Designing a minibinder for a mixed polar and nonpolar site on VapC

How does a small protein cover a surface where oily rings lie beside charged and polar side chains? That is the problem at this largely helical site on the ribonuclease VapC from Cyanobacteriota. Burying nonpolar surface is generally favorable, but a polar group that loses its water needs a new partner. Every structure and binding effect described here comes from computation, not measurement.

Target sequence: MYLLDTNVCIALMKGDRRAALQFNRVFPQCYTTSIVVAELYKGVFGSQQIQRNLQALEELTTYLTVESFDLTAAEEFGRIQAELKQLGRPTGEIDALIAAVARSRSAILVTNNTRHFENIAHLQLEDWLKL

Starting minibinder, 72 residues: SNVLEGMNLEQAKRFQPYLKVLFRFAKEEAGGNDDALEALEAAYKDFENAGSNAKKLKRVLSKLKEIVDALR

Folding the sequences together gives this model.
């Protein structure tokens, strides 16, 4: 299973060829989380082209499965934050929430910001925009 | 291609709106290229006829990729 982060979803919405190539390869296994969709809505309503960007986001949610942030992910978020605090390597709250969904599902987190997540144990990462 | 052959009905139904988005990007990239636009129109008819058939949708994606690759 592949969990797409906010920047990878934006790349798909803009027709980025690198993102599309990888997405076409593994489409049935791709999803995102409601945390990512919340960030995308924040971007849409803060943009200069609300109607166009809202249409693109609504299209994304028709072809990309959106996983809820559930109680299993909530427990995993607490574990991740305690682990990072013990390491002295804090990460942003939103990144930790996304990582919690990915780790709770044993999913590969797809991100171009791999350094944001590298200190989180038992989390597999892929960068689809590195090509 | 290999992963798309394993799509179930629900996944194929989600793949349809994604292909529609890819057609829109391909049309924008084609611009005023009449041969590309004609090929895209023919491929879109195949897309409409494919419904939720995973094998037909895979062939539509392959056609679309060929048209877009020829523009580059």

Each mutant is made from, and compared with, the best design so far, called the parent.

1. What does F25L do in the binder's second helix? Result: It is predicted to be deleterious. Binder Phe25 rests against target Lys14 and Gly15, whereas leucine only grazes them and Met13, suggesting that a flat ring covers this spot better. Elsewhere, binder Asp69 gains a salt bridge to target Arg17, but binder Gln11 loses its hydrogen bond to the backbone of target Pro28.

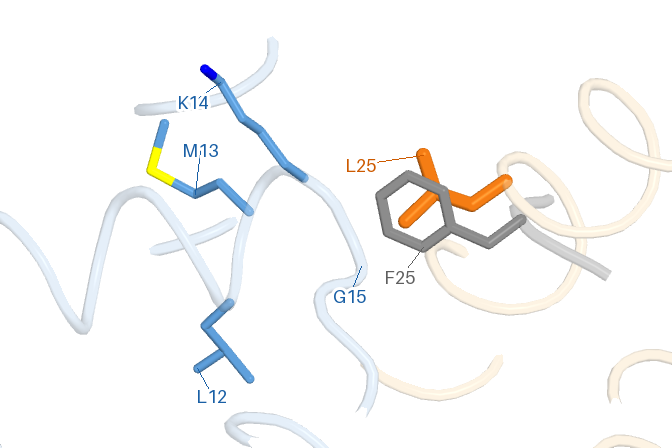
F25L, with the old side chain in gray, the new one in orange, and target Leu12, Met13, Lys14 and Gly15 in blue. Only one of the repeated predictions is pictured each time, with dashes for its possible hydrogen bonds; the text follows the consensus of the predictions, so the two can differ.

2. What about F25Y, which adds a hydroxyl to the ring? Result: The mutation is predicted to be strongly deleterious. The mutant cannot be placed reliably on the target, so there are no new contacts to explain why.

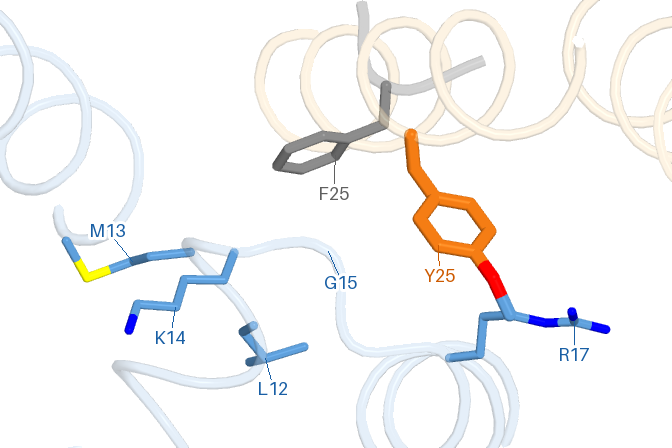
F25Y beside target Leu12 through Gly15 and Arg17.

3. How does Q11A, earlier in the same helix, fare? Result: A deleterious effect is predicted. Binder Gln11 lies against target Pro28 and hydrogen bonds to its backbone. Alanine's methyl group cannot make that bond and only brushes target Phe27 and Pro28, which probably accounts for the cost.

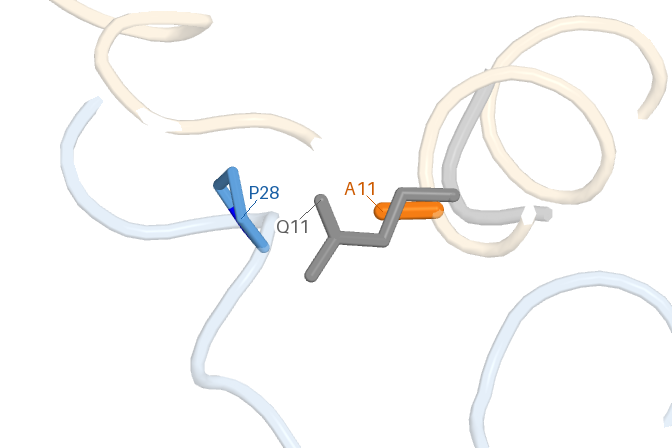
Q11A beside target Pro28.

4. What happens with R72Q at the binder's C terminus? Result: It is predicted to be beneficial, and joins the parent. Binder Arg72 sits against target Arg17, bringing two positive charges together. Uncharged glutamine makes only a glancing contact and presumably relieves the repulsion. Binder Tyr18 also gains contact with target Phe27.

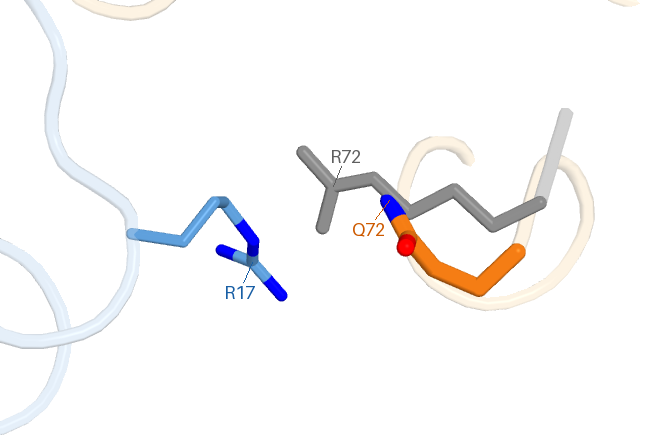
R72Q beside target Arg17.

5. How does F25Y behave in this new parent? Result: It is again predicted to be strongly deleterious. Tyrosine keeps contact with target Gly15 but not Lys14. The binder also loses its Gln11 hydrogen bond, the Arg14 contact with target Tyr63 and the Tyr18 contact with target Phe27. Accommodating the hydroxyl may shift the whole helix.

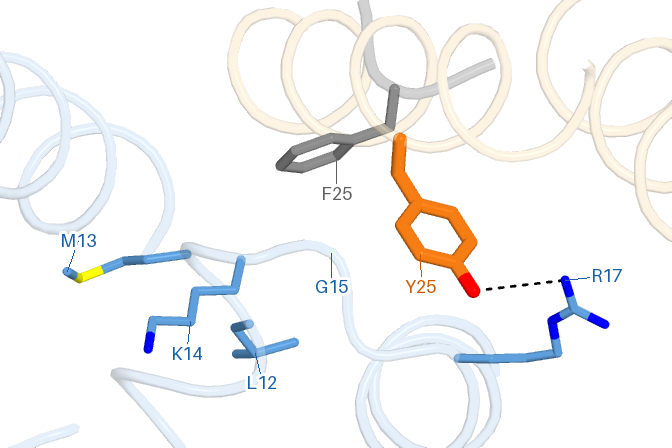
F25Y with target Leu12 through Gly15 and Arg17.

6. What does V3I do in the first helix? Result: The predicted effect is deleterious. Binder Val3 touches target Pro28, and the larger isoleucine also reaches Arg25, Val26 and Gln29. These contacts do not explain the outcome, a reminder that touching more residues need not mean fitting better.

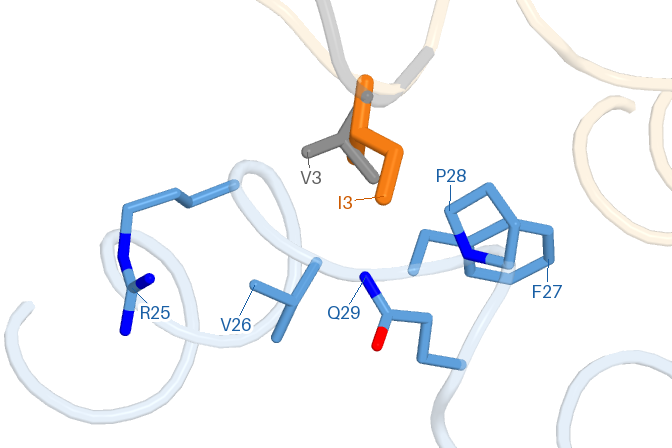
V3I beside target Arg25 through Gln29.

7. What follows when R14Q removes a charge from the second helix? Result: This mutation is predicted to be strongly deleterious. Binder Arg14 leans on target Tyr63 and hydrogen bonds to Thr65. Glutamine keeps that bond but trades Tyr63 for target Phe27. The binder also loses the Gln11 hydrogen bond and Met7 contact at target Pro28, and the Tyr18 contact with Phe27, so arginine may help seat its neighbors.

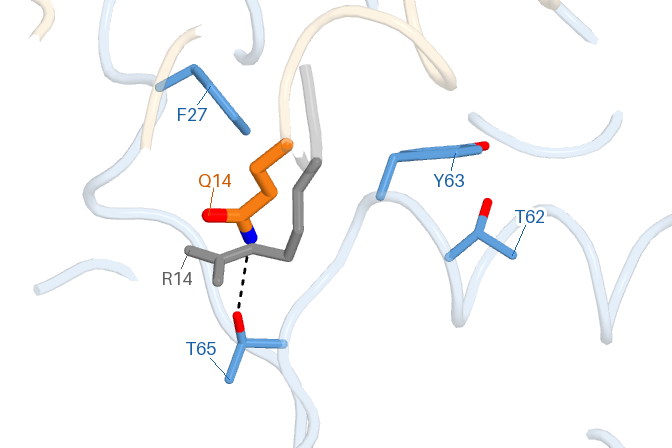
R14Q among target Phe27, Thr62, Tyr63 and Thr65.

8. How does the neighboring mutation F15V fare? Result: A strongly deleterious effect is predicted. Binder Phe15 meets target Phe27 in an aromatic pairing. The valine mutant yields no dependable model of the complex, so the idea that valine is too small to replace the ring remains an inference.

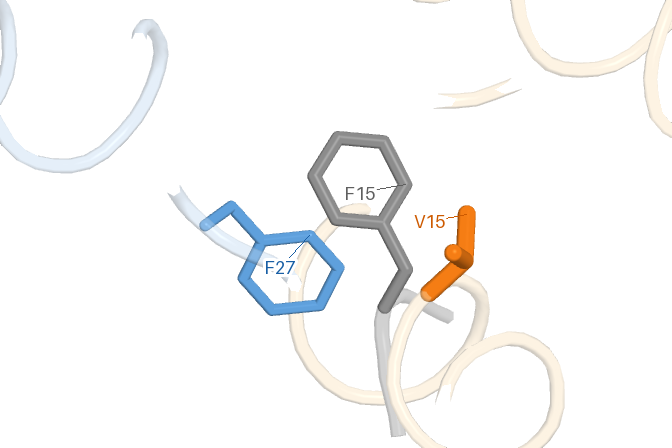
F15V beside target Phe27.

9. What about M7L, in the loop between the first two helices? Result: It is predicted to be strongly deleterious. Binder Met7 spans target Phe27 and Pro28, while leucine reaches only Pro28. The binder's Gln11 hydrogen bond disappears, as does its Leu61 contact with target Asn24. Methionine's longer, unbranched chain seems to follow this surface better.

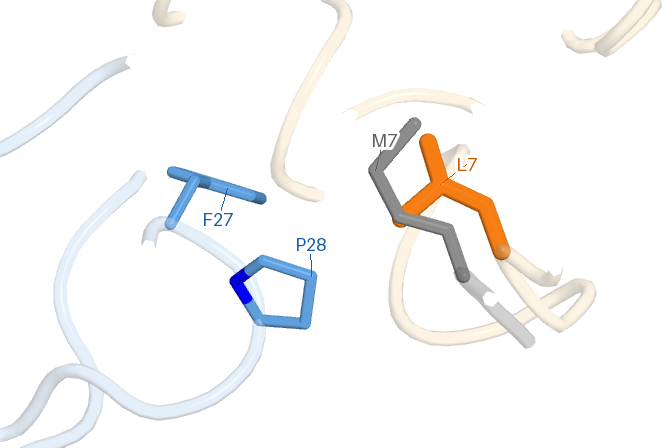
M7L beside target Phe27 and Pro28.

10. What happens when F25S swaps the ring for a small polar group? Result: The swap is predicted to be strongly deleterious. Serine hydrogen bonds to the backbone of target Gly15, but the ring's packing is gone. Binder Tyr18 gains contact with target Leu12 and Ala20 while losing its hydrogen bond to Asn24, and binder Val68 meets target Arg17. At target Pro28, the binder's Met7 contact and Gln11 bond vanish. This rearrangement apparently cannot make up for the ring.

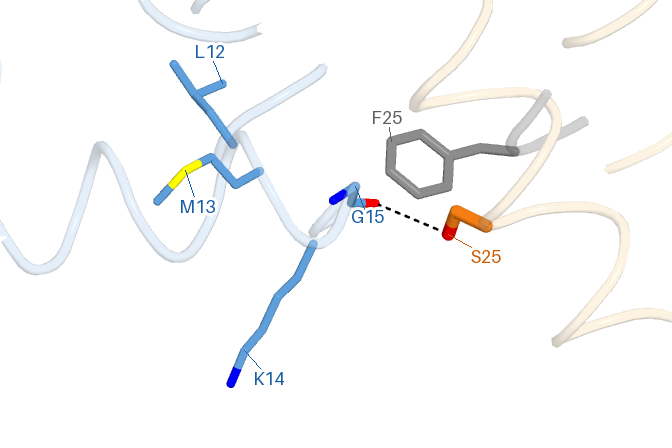
F25S beside target Leu12 through Gly15.

11. And F25I, with a branched nonpolar side chain? Result: It too is predicted to be strongly deleterious. Isoleucine touches target Gly15 but misses Lys14, and binder Tyr18 parts from target Phe27. Together, the variants suggest that this position needs phenylalanine's shape as well as its hydrophobicity.

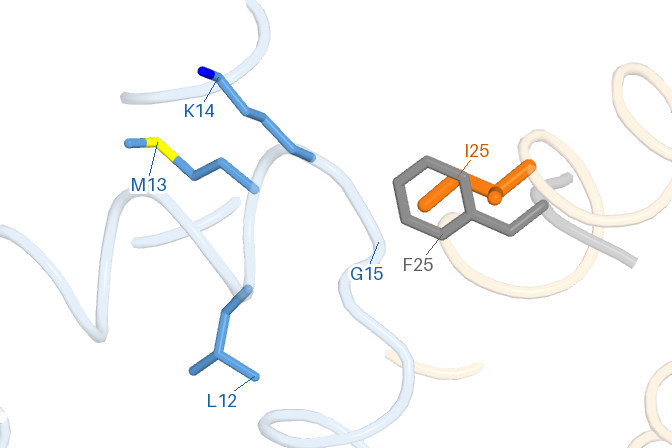
F25I beside target Leu12 through Gly15.

12. What does the charge reversal K65E do in the fourth helix? Result: The prediction is beneficial, and the mutation is carried forward. Binder Lys65 has no lasting contact with the target, whereas glutamate hydrogen bonds to target Asn24. A carboxylate is a good acceptor for an amide's hydrogens, which plausibly explains the gain.

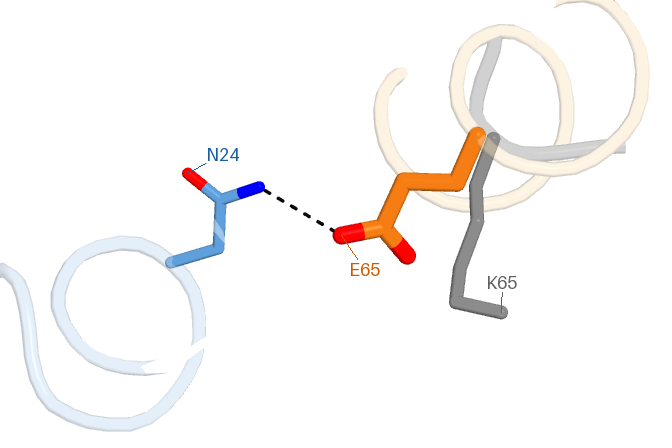
K65E beside target Asn24.

13. How does K58A, in the same helix, fare? Result: It is predicted to be beneficial, so this mutant becomes the parent. Neither lysine nor alanine touches the target consistently, and binder Leu4 loses contact with target Pro28. The contacts leave the improvement unexplained, though alanine's preference for helices could contribute.

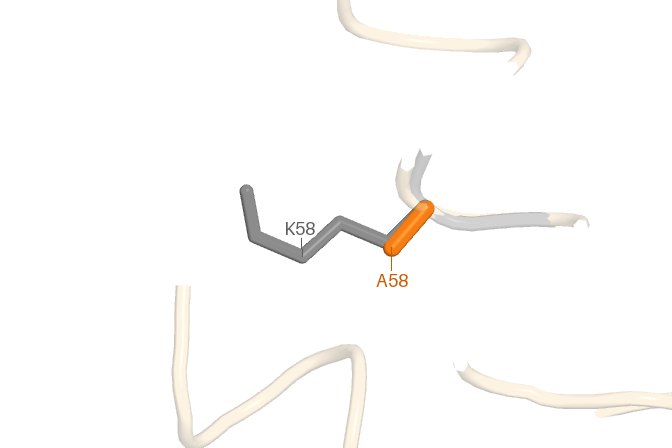
K58A, with no target residue near enough to be drawn.

14. What is the effect of R14I? Result: It is predicted to be deleterious. In this parent, binder Arg14 lies against target Phe27 and Tyr63. Isoleucine keeps only Phe27, although binder Val21 picks up Tyr63. Like glutamine, isoleucine may lack the reach or positive charge to engage both rings.

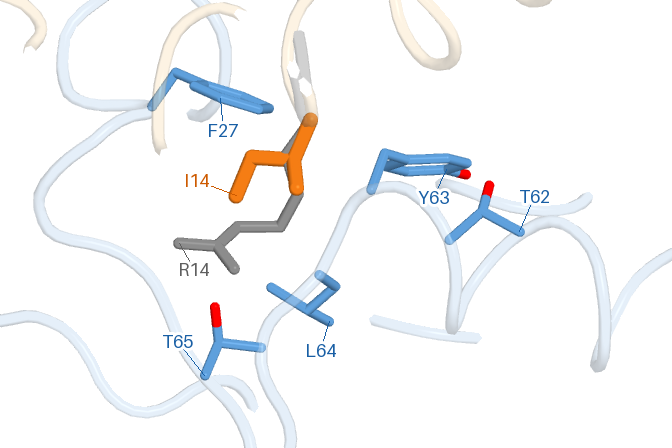
R14I among target Phe27 and Thr62 through Thr65.

15. What happens when L61K adds a charge to the fourth helix? Result: The predicted effect is strongly deleterious. Lysine touches target Asn24, as leucine does, but binder Glu65 loses its hydrogen bond to that residue and binder Met7 leaves target Pro28. Partly burying a charge here is probably costly.

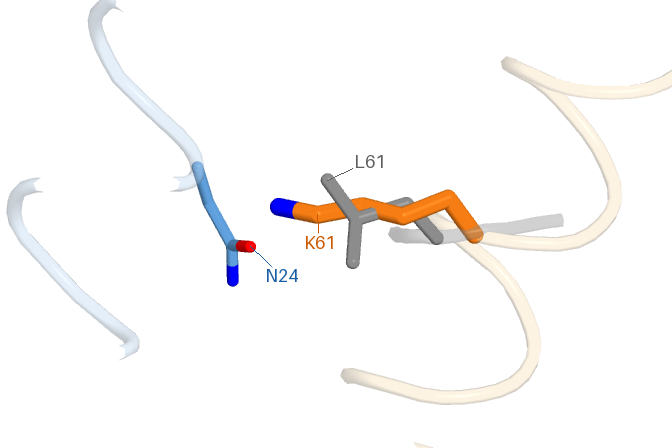
L61K beside target Asn24.

16. How does R24K fare in the second helix? Result: It is predicted to be neutral, and the parent keeps arginine. Both side chains form a salt bridge with target Glu59, suggesting that the charge matters more than the group carrying it.

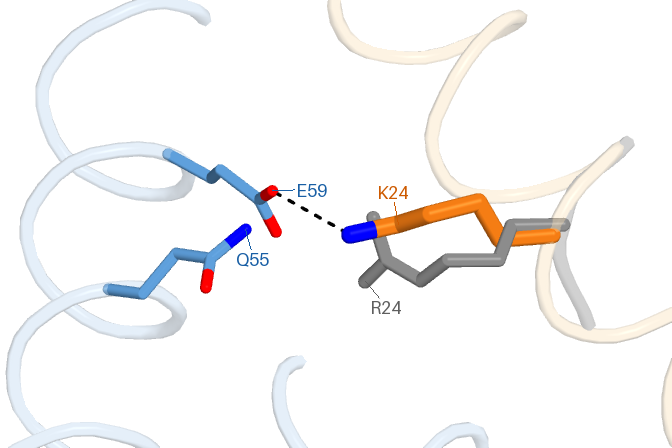
R24K beside target Gln55 and Glu59.

17. What does the same exchange do as R14K? Result: The prediction is again neutral, leaving the parent unchanged. Lysine preserves arginine's contacts with target Phe27 and Tyr63. This fits a preference for a long, positively charged side chain, a common partner for aromatic rings.

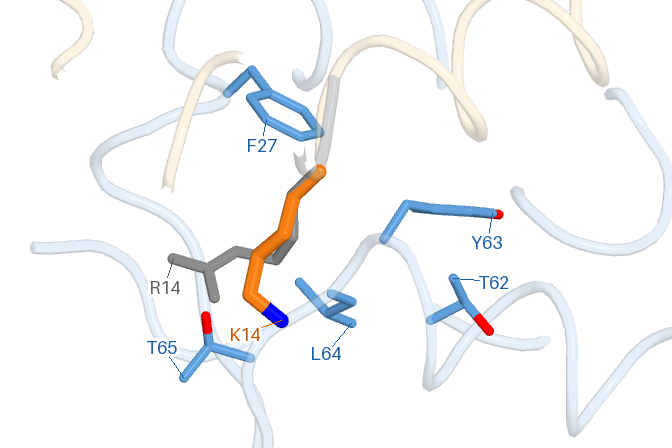
R14K among target Phe27 and Thr62 through Thr65.

18. What about E65W, which puts a large ring on the fourth helix? Result: It is predicted to be deleterious. Tryptophan settles against target Arg17, Ala20 and Leu21 but gives up glutamate's hydrogen bond to Asn24. The polar match appears to be worth more than the added packing.

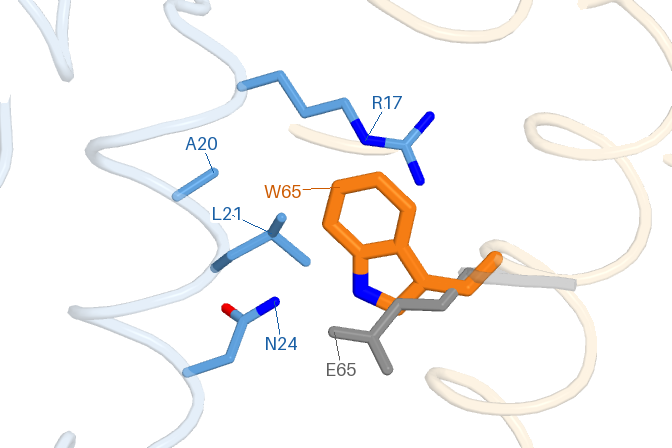
E65W among target Arg17, Ala20, Leu21 and Asn24.

The best design overall carries K58A/K65E/R72Q, a combination predicted to be strongly beneficial relative to the start, and its interface is modelled with confidence.

Final sequence: SNVLEGMNLEQAKRFQPYLKVLFRFAKEEAGGNDDALEALEAAYKDFENAGSNAKKLARVLSKLEEIVDALQ

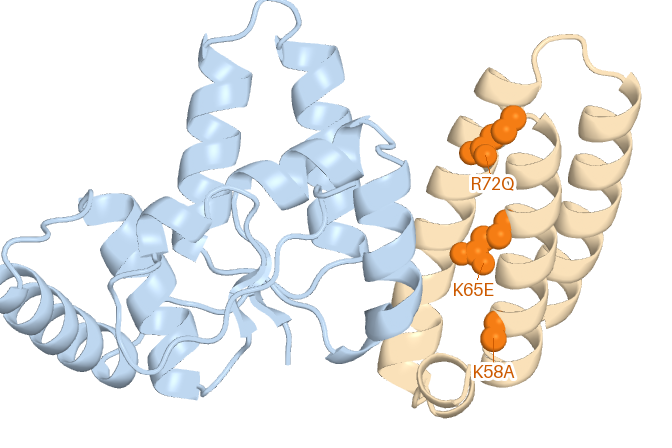
The final complex, with the target in pale blue, the binder in pale orange and the K58A/K65E/R72Q side chains as orange spheres.

What does this target want from a binder? The predictions favor an interface built on the second helix, with binder Phe15 against target Phe27 and binder Phe25 over target Lys14 and Gly15. Between them, binder Tyr18 contacts target Phe23, Asn24, Phe27 and Tyr63, though no mutant tests it. Around target Pro28, the preferred binder residues are a compact Val3, a flexible Met7 and Gln11, which retains its packing but not its hydrogen bond in the final model.

The predictions also favor arginine or lysine at binder positions 14 and 24, facing the target's aromatic rings and Glu59 respectively. On the fourth helix, they favor alanine at 58, with nonpolar Leu61 and hydrogen-bonding Glu65 beside target Asn24. They argue against replacing either interface phenylalanine, enlarging Val3, putting lysine at 61 or tryptophan at 65, and leaving a positive side chain at 72 next to target Arg17.